# A nanobody interface with a bacterial helix-turn-helix regulator

Target, a bacterial helix-turn-helix transcriptional regulator: MLFCVAMKPYSHPEPQDVTLPTVMQALSDPCRIEILRALMEEGELACGDIPLDISKATRSHHFAVLREAGLVLTRTEGTRCMTSVRTEEMEKRFPGLLDLVMREKAKKTGKKPAAKSL

Starting nanobody, numbered sequentially: EVQLVESGGGVVQPGRSLRLSCAASGFTSRLYPMHWVRQAPGKGLEWIGNIALASITKYNPSLKSLVTISRDDSTNTLYLQMNSLRAEDTAIYYCARKEEGSPPGSGFYWGKGTLVTVSS

Folding the sequences together gives this model.
């Protein structure tokens, strides 16, 4: 679990300053996709509460990449790092992007190959 | 201003089905996880489930086979379909949205609730 100490502010880009390549690079990792899905399913979560089998350093890197791409907002809550998706801002800037992220997992888990009958 | 208004409650016979509605205003409900919660007389709050972006749903395992949550984005309205109702389903039913930026476990927008009474 990441320990957030004090009121050190995180830097977050304005959505208009985020480029599509930056967002696509942020989405090019399955762990970052899984982080976004968890946040969109649950809303705001502590950074350490998302179940990922990765090191603390790798986890911190993923959140930083998502934050720098304008996809998440991180704030401190006492000793905890709380993160949420910037859903309204990203939907306005990139309509349909977050829907695509959410649907990818549902398609994989709900689909079995049909046997060919022809 | 965020407002949530539940409706569709009433008296129903055991074994019947009922659909509850939650009209949302002041925000686009499809962009947020939206929850259904109930409180039976003299009991604590029981989480029923939620619906998130792309209509992805998650349910309380003890209720999963009895309920379905859906949403109509064109009317900004959520629904709770309940089937095979029993007396223990008698409760006030609420819809809720977590207030972003609030501390964990607090800061929800709540509706006023709608009473469902399952009685012979």
């Amino acid at each position: 679990m990441l320990f957030c100490v004090a009121m050190k502010p995180y830097s977050h880009p304005e959505p208009q300053d985020v480029t599509l390549p930056t967002v696509m690079q942020a989405l090019s990792d399955p762990c970052r996709i899984e982080i976004l899905r968890a946040l969109m399913e649950e809303g705001e979560l502590a950074c350490g509460d998302i179940p990922l089998d990765i090191s603390k350093a790798t986890r911190s890197h993923h959140f930083a990449v998502l934050r720098e791409a304008g996809l998440v907002l991180t704030r401190t809550e006492g000793t905890r790092c709380m993160t949420s998706v910037r859903t309204e801002e990203m939907e306005k800037r990139f309509p349909g992007l977050l829907d695509l992220v959410m649907r990818e997992k549902a398609k994989k888990t709900g689909k079995k190959p049909a046997a060919k009958s022809l | 201003e965020v407002q949530l208004v539940e409706s569709g409650g009433g008296v129903v016979q055991p074994g019947r089905s009922l659909r509850l509605s939650c009209a949302a205003s002041g925000f686009t409900s499809r962009l947020y996880p939206m929850h259904w919660v109930r409180q039976a007389p003299g009991k604590g709050l029981e989480w029923i489930g939620n619906i998130a972006l792309a209509s992805i749903t998650k349910y309380n395992p003890s209720l999963k086979s009895l309920v379905t949550i859906s949403r109509d984005d064109s009317t900004n309205t959520l629904y709770l379909q309940m089937n095979s109702l029993r007396a223990e389903d008698t409760a006030i039913y609420y819809c809720a949205r977590k207030e972003e930026g609030s501390p964990p476990g607090s800061g929800f927008y709540w509706g006023k609730g709608t009473l469902v009474t399952v009685s012979s």

All structures and binding effects described here are computed predictions, not measurements.

## CDR1 and the target's acidic residues

The first candidate mutates the nanobody with L31G, P33A and P103R. In silico, its affinity falls far below that of the start, which remains the working design. Originally, binder L31 rests against target T87, E88 and E91, P33 against target E41, and P103 against target E77. No reliable pose emerges for the variant. Lost packing and looser loops are plausible causes, but the three effects cannot be separated.

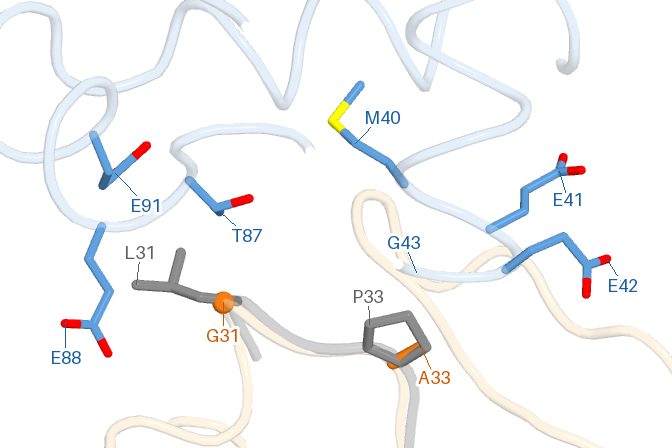
P33A and L31G laid onto the earlier pose, with old side chains gray, new ones orange and target residues, including E41, T87, E88 and E91, blue. Dashes in these pictures mark polar contacts in a single prediction; the description keeps to bonds found in a majority of the models.

Relative to the working design, L31N with Y32H and P33L is predicted to bind far worse. This candidate also replaces binder Y32, which lies against target E88 and hydrogen-bonds to it. The new contacts cannot be assigned with confidence, though the result suggests that this stretch of CDR1 is sensitive to wholesale change.

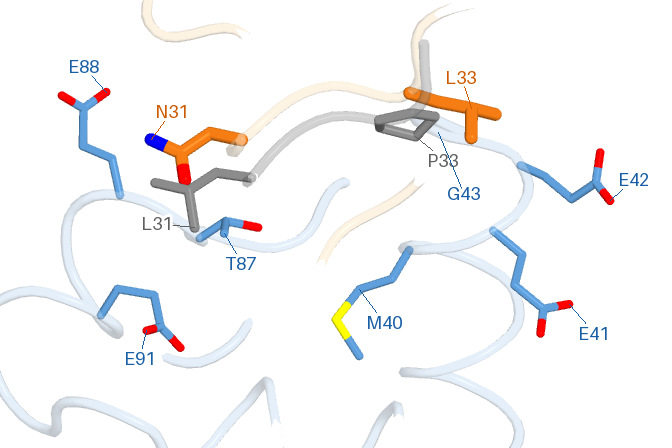
L31N and P33L, with target M40 to G43, T87, E88 and E91.

Given K58H and G101D, the candidate is expected to fall short of the working design in binding. Binder K58 forms a salt bridge with target E42, whereas the shorter, mostly neutral histidine only leans on target E41. Binder D101 gains a salt bridge with target R75 but brings its negative charge close to target E44. Either cost could outweigh the new pairing.

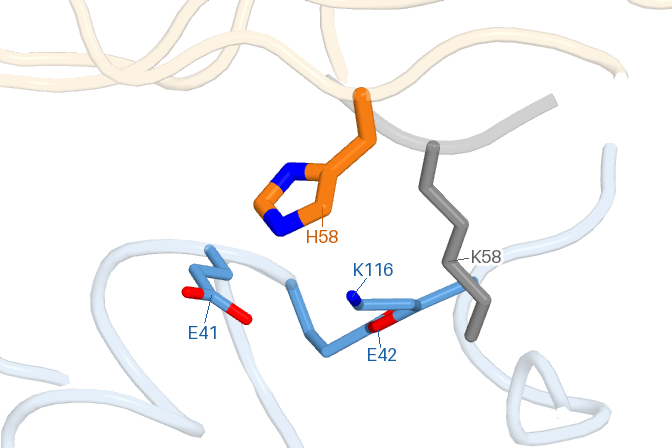
K58H, with target E41, E42 and K116.

With R30Y and P103Y, computed affinity declines steeply from the working design, and the pose becomes uncertain. Binder R30 pairs with target E91 and D99, salt bridges that tyrosine cannot make. Their loss is a likely contributor, although the proline beside target E77 is replaced too.

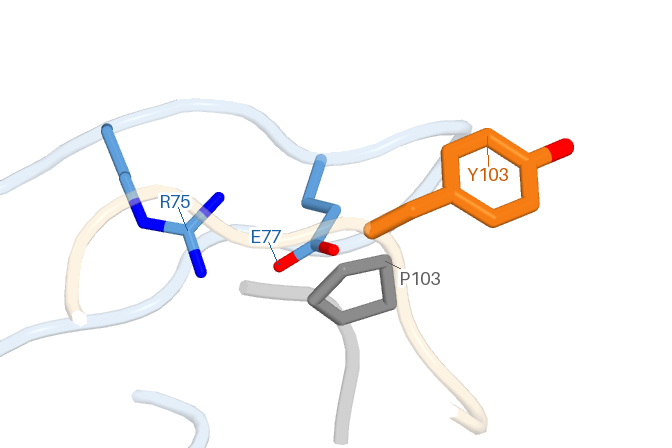
P103Y, with target R75 and E77.

Compared with the working design, R30K with L31Q is predicted to bind worse. The nanobody adopts a different pose, in which K30 pairs with target E88 instead of E91 and D99, and Q31 keeps none of the leucine's packing. Retaining a positive charge at position 30 is not enough to hold the original arrangement in this combination.

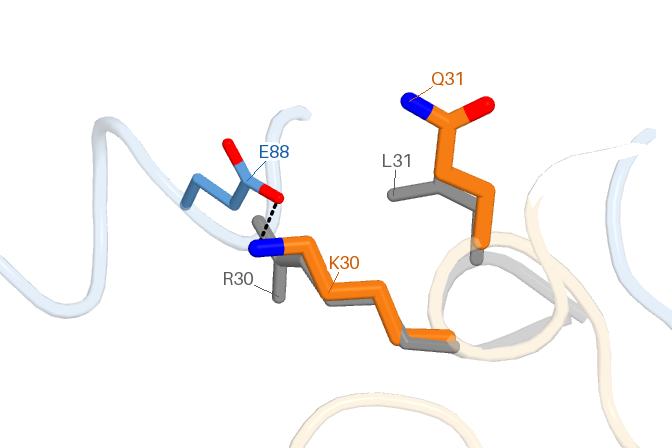
L31Q and R30K with target E88, the old binder laid onto the new pose.

## CDR2 and the edge of the interface

Given F108Y, the candidate is expected to bind about as well as the working design. Neither ring holds a steady contact with the target, so the added hydroxyl appears to have little to engage. Binder L31 loses its contact with target T87 at no clear cost. The mutation is not kept.

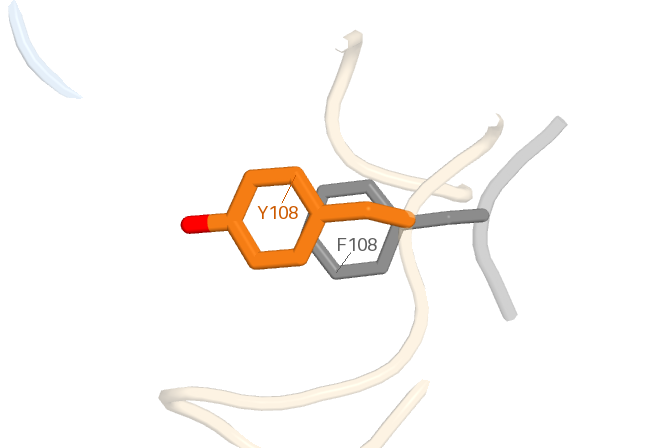
F108Y, with no target residue close enough to be drawn.

In silico, the A54R variant's affinity drops far below that of the working design. Binder A54 sits against target R103, and with arginine in its place the complex has no dependable pose. A long, positive side chain probably crowds this spot, repels the target's arginine, or both, despite the many acidic residues elsewhere on the site.

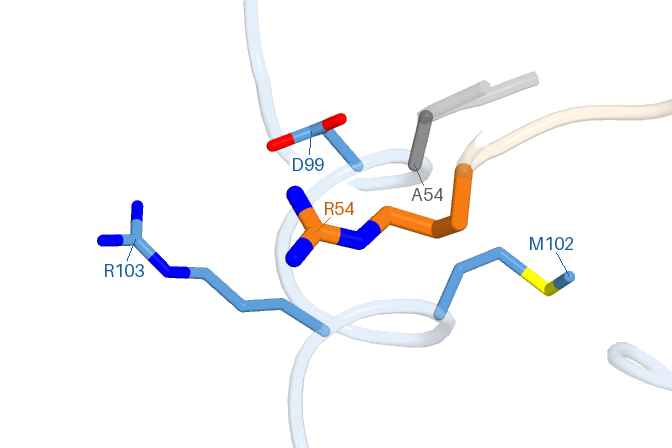
A54R, with target D99, M102 and R103.

Relative to the working design, N50M with A52K and I56V is predicted to bind worse. Binder K52 gains a salt bridge with target E41, but M50 loses the hydrogen bond to that residue's backbone, and the shorter V56 no longer rests on target M102. The pose shifts, adding hydrogen bonds from binder T28 to target E88 while separating binder L31, K58 and P104 from target E88, E42 and M82, respectively. The gains apparently do not cover the losses.

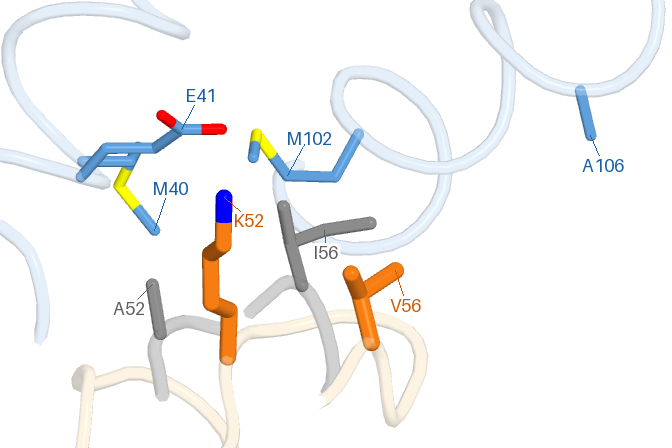
A52K and I56V, with target M40, E41, M102 and A106.

## CDR3 against the target's strands and loop

Given P104G, the candidate is expected to surpass the working design in binding. The proline's packing against target M82 gives way to hydrogen bonds from the G104 backbone to target E77 and R80. Glycine supplies a backbone NH and conformational freedom that proline lacks, which may let the loop settle against the strands. Binder K98 also gains hydrogen bonds to the target backbone at E42 and E44, and P33 meets target E42, while L31 leaves target T87. P104G is carried forward.

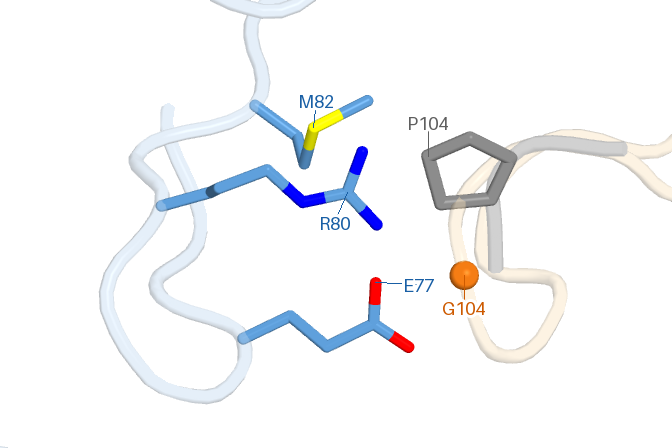
P104G, with target E77, R80 and M82.

With M34I and E100I added, computed affinity improves over the working design. Binder E100 lies against target E44, acid beside acid, whereas I100 fits against target G43, E44 and S84. Less repulsion and broader packing could explain the gain, even as binder N50 and K98 lose hydrogen bonds to target E41 and E44, respectively. Position 34 has no steady target contact before or after, but may act indirectly. Both mutations join the working design.

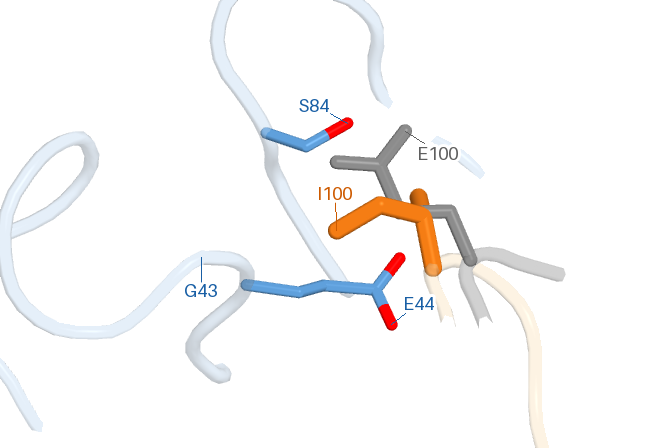
E100I, with target G43, E44 and S84.

Against this working design, L31G with I100G and P103R is predicted to bind far worse. The glycines strip away the side chains that meet target T87, E88 and E91 on one side and G43, E44 and S84 on the other. Binder P103 only grazes target E77, but arginine there could carry its own cost. Without a trustworthy pose, the cause stays open.

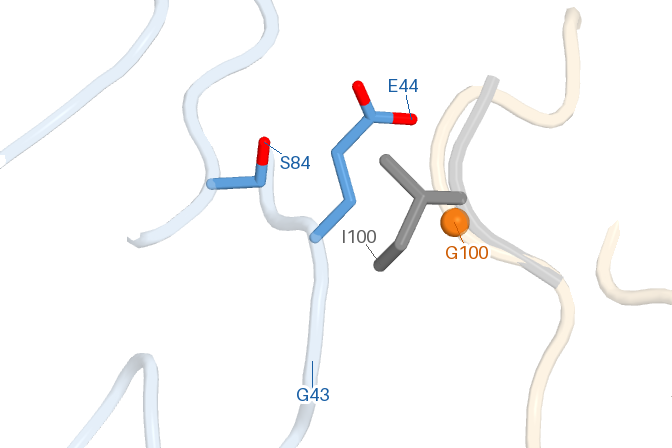
I100G, with target G43, E44 and S84.

Given K58D and G104W, binding is expected to fall far short of the working design. Binder K58, by now paired with target E41, loses that salt bridge when its charge is reversed. W104 merely brushes target E77 and R80, without glycine's backbone hydrogen bond, and I100 slips off target S84. Both mutations plausibly contribute.

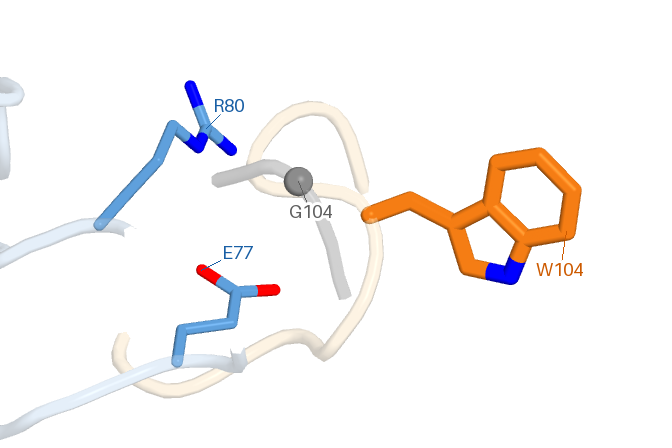
G104W, with target E77 and R80.

## Peripheral positions and contacts across the three loops

When F108Y is tried on the current working design, modelled affinity stays about level. Binder Y108 makes only a glancing contact with target P113, apparently too little to matter, and the mutation is again set aside.

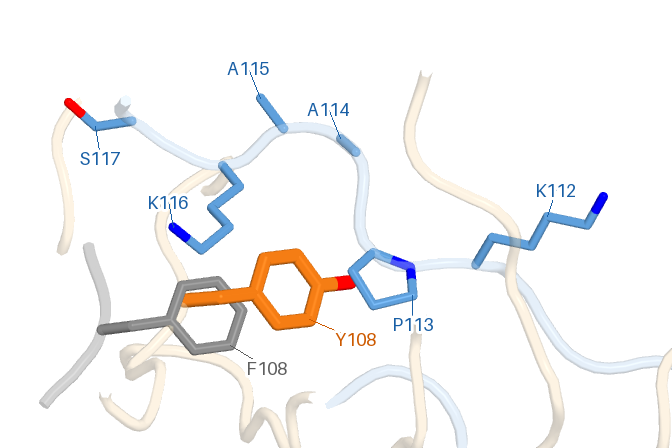
F108Y, with target K112 to S117, including P113.

Relative to the working design, A52N is predicted to bind about the same. The asparagine amide adds a hydrogen bond to target E41 where alanine has no steady contact, but binder L53 and I56 both lose their packing against target M102. The effects may cancel, and the working design is unchanged.

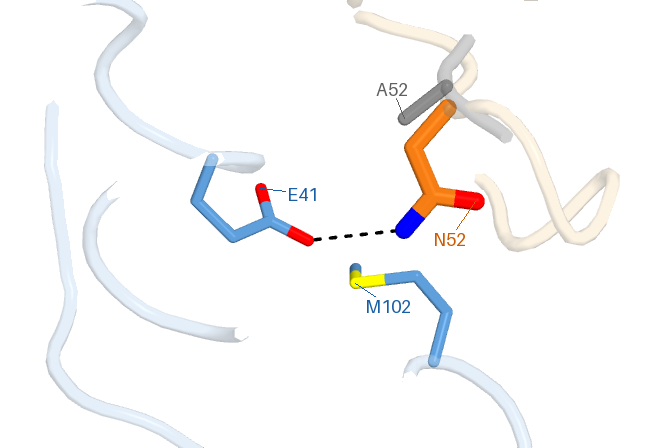
A52N, with target E41 and M102.

Given F27L and G104A, the candidate is expected to bind far less well than the working design. The pose shifts, and three contacts disappear: the backbone hydrogen bonds from binder 104 to target E77 and from binder S102 to target R75, and the packing of I100 against target S84. Even a methyl group at 104 may disturb this loop. Binder F27 only skims target E88, but its replacement could also alter the shape of CDR1.

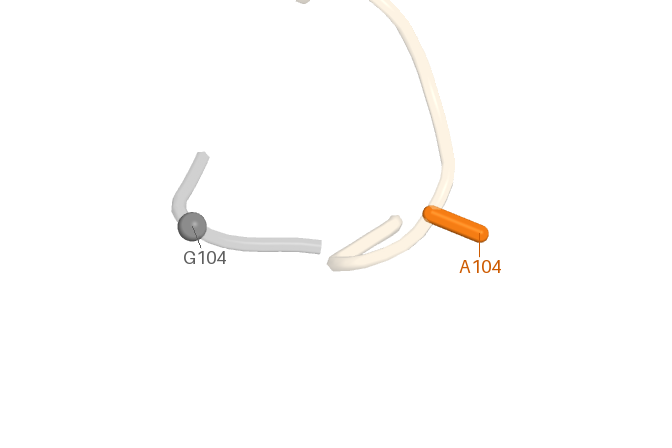
G104A, the old binder laid onto the new pose, with no target residue close enough to be drawn.

In silico, the Y59V, G101R and S102D variant's affinity declines relative to the working design. In a shifted pose, the backbone hydrogen bond from binder 101 moves from target E44 to R75, and D102 lies against target R75 without forming a salt bridge. Binder P33 and N50 gain contacts around target E41 to G43, but I100 leaves target G43 and G104 loses target E77. Position 59 stays out of steady contact, so a less favorable CDR3 placement is a reasonable explanation.

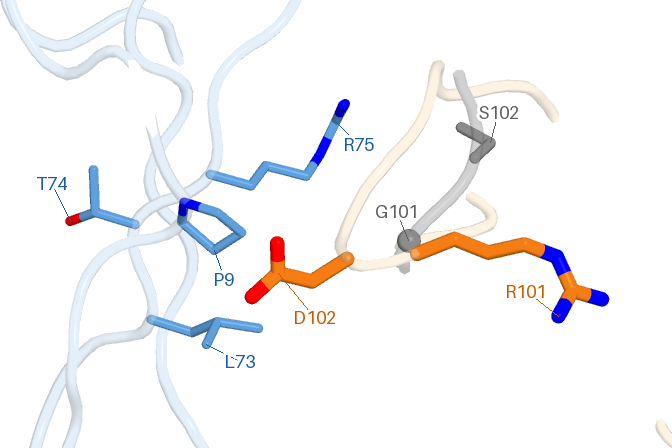
S102D and G101R with target P9, L73, T74 and R75, the old binder laid onto the new pose.

Compared with the working design, S29F with A52N and F108Y is predicted to bind better, and all three are kept. Binder N52 hydrogen-bonds to target E41, while F29 and Y108 have no steady target partner. Binder Y32 gains target T87, L31 loses target E88, and L53 trades target L98 and D99 for M40. Since A52N and F108Y each change little alone, S29F or the combination may help by adjusting the loops. The direct contacts do not settle why.

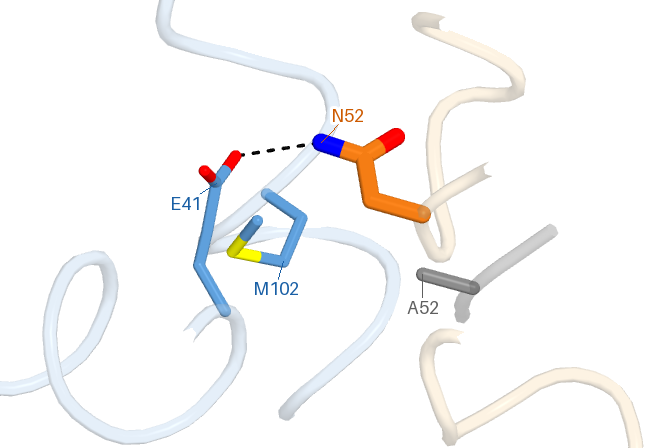
A52N, with target E41 and M102.

Given R30S and P103R, the candidate is expected to fall far short of the working design in binding, and it is not adopted. No convincing pose is found. Serine is short and uncharged, so it cannot replace the salt bridges from binder R30 to target E91 and D99, but P103R may share the blame.

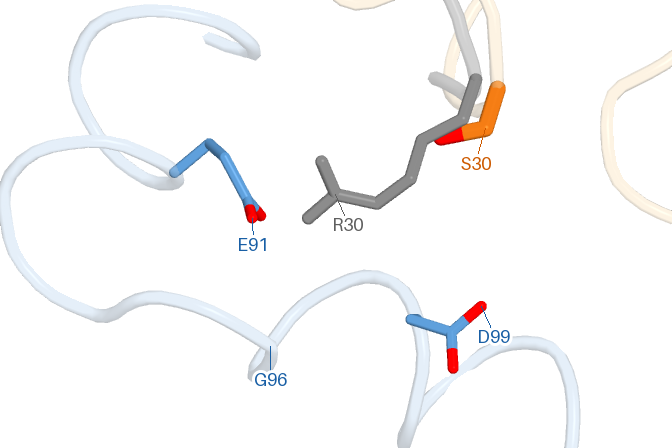
R30S, with target E91, G96 and D99.

## The whole interface

The best design carries S29F, M34I, A52N, E100I, P104G and F108Y. It is predicted to bind far better than the start, and its interface is modelled with confidence.

Final nanobody: EVQLVESGGGVVQPGRSLRLSCAASGFTFRLYPIHWVRQAPGKGLEWIGNINLASITKYNPSLKSLVTISRDDSTNTLYLQMNSLRAEDTAIYYCARKEIGSPGGSGYYWGKGTLVTVSS

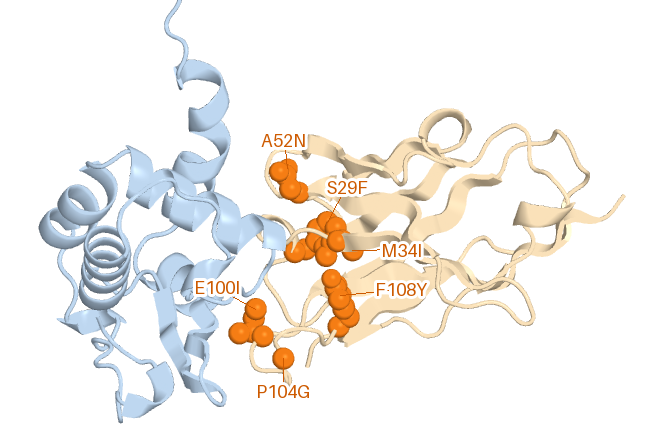
The final complex, with the target pale blue, the binder pale orange and the side chains that differ from the start as orange spheres.

Against the target's acidic helices, the predictions favor keeping the contact residues of CDR1: arginine at 30 for target E91 and D99, leucine at 31 and tyrosine at 32 around target T87, E88 and E91, and proline at 33 against target M40 and E41. Binder T28 and Y32 supply hydrogen bonds to target E88. Every candidate that alters binder positions 30 to 33 or P103 fares worse, although none tests those positions singly.

In CDR2, they favor lysine at 58 facing target E41, with asparagine at 52 a compatible hydrogen-bond partner. Leucine at 53 provides nonpolar packing against target M40 and M102. Alanine is much preferred to arginine at binder position 54.

In CDR3, they favor isoleucine over glutamate at 100, as tested alongside M34I, and a loop that presents its backbone to the target: binder G101, S102 and G104 hydrogen-bond to target E44, R75 and E77, respectively. Glycine at 104 is the only gain isolated by a single mutation. The predictions argue against adding bulk there, removing the positive charges at 30 or 58, or introducing charged residues simply because an opposite charge lies nearby on the target.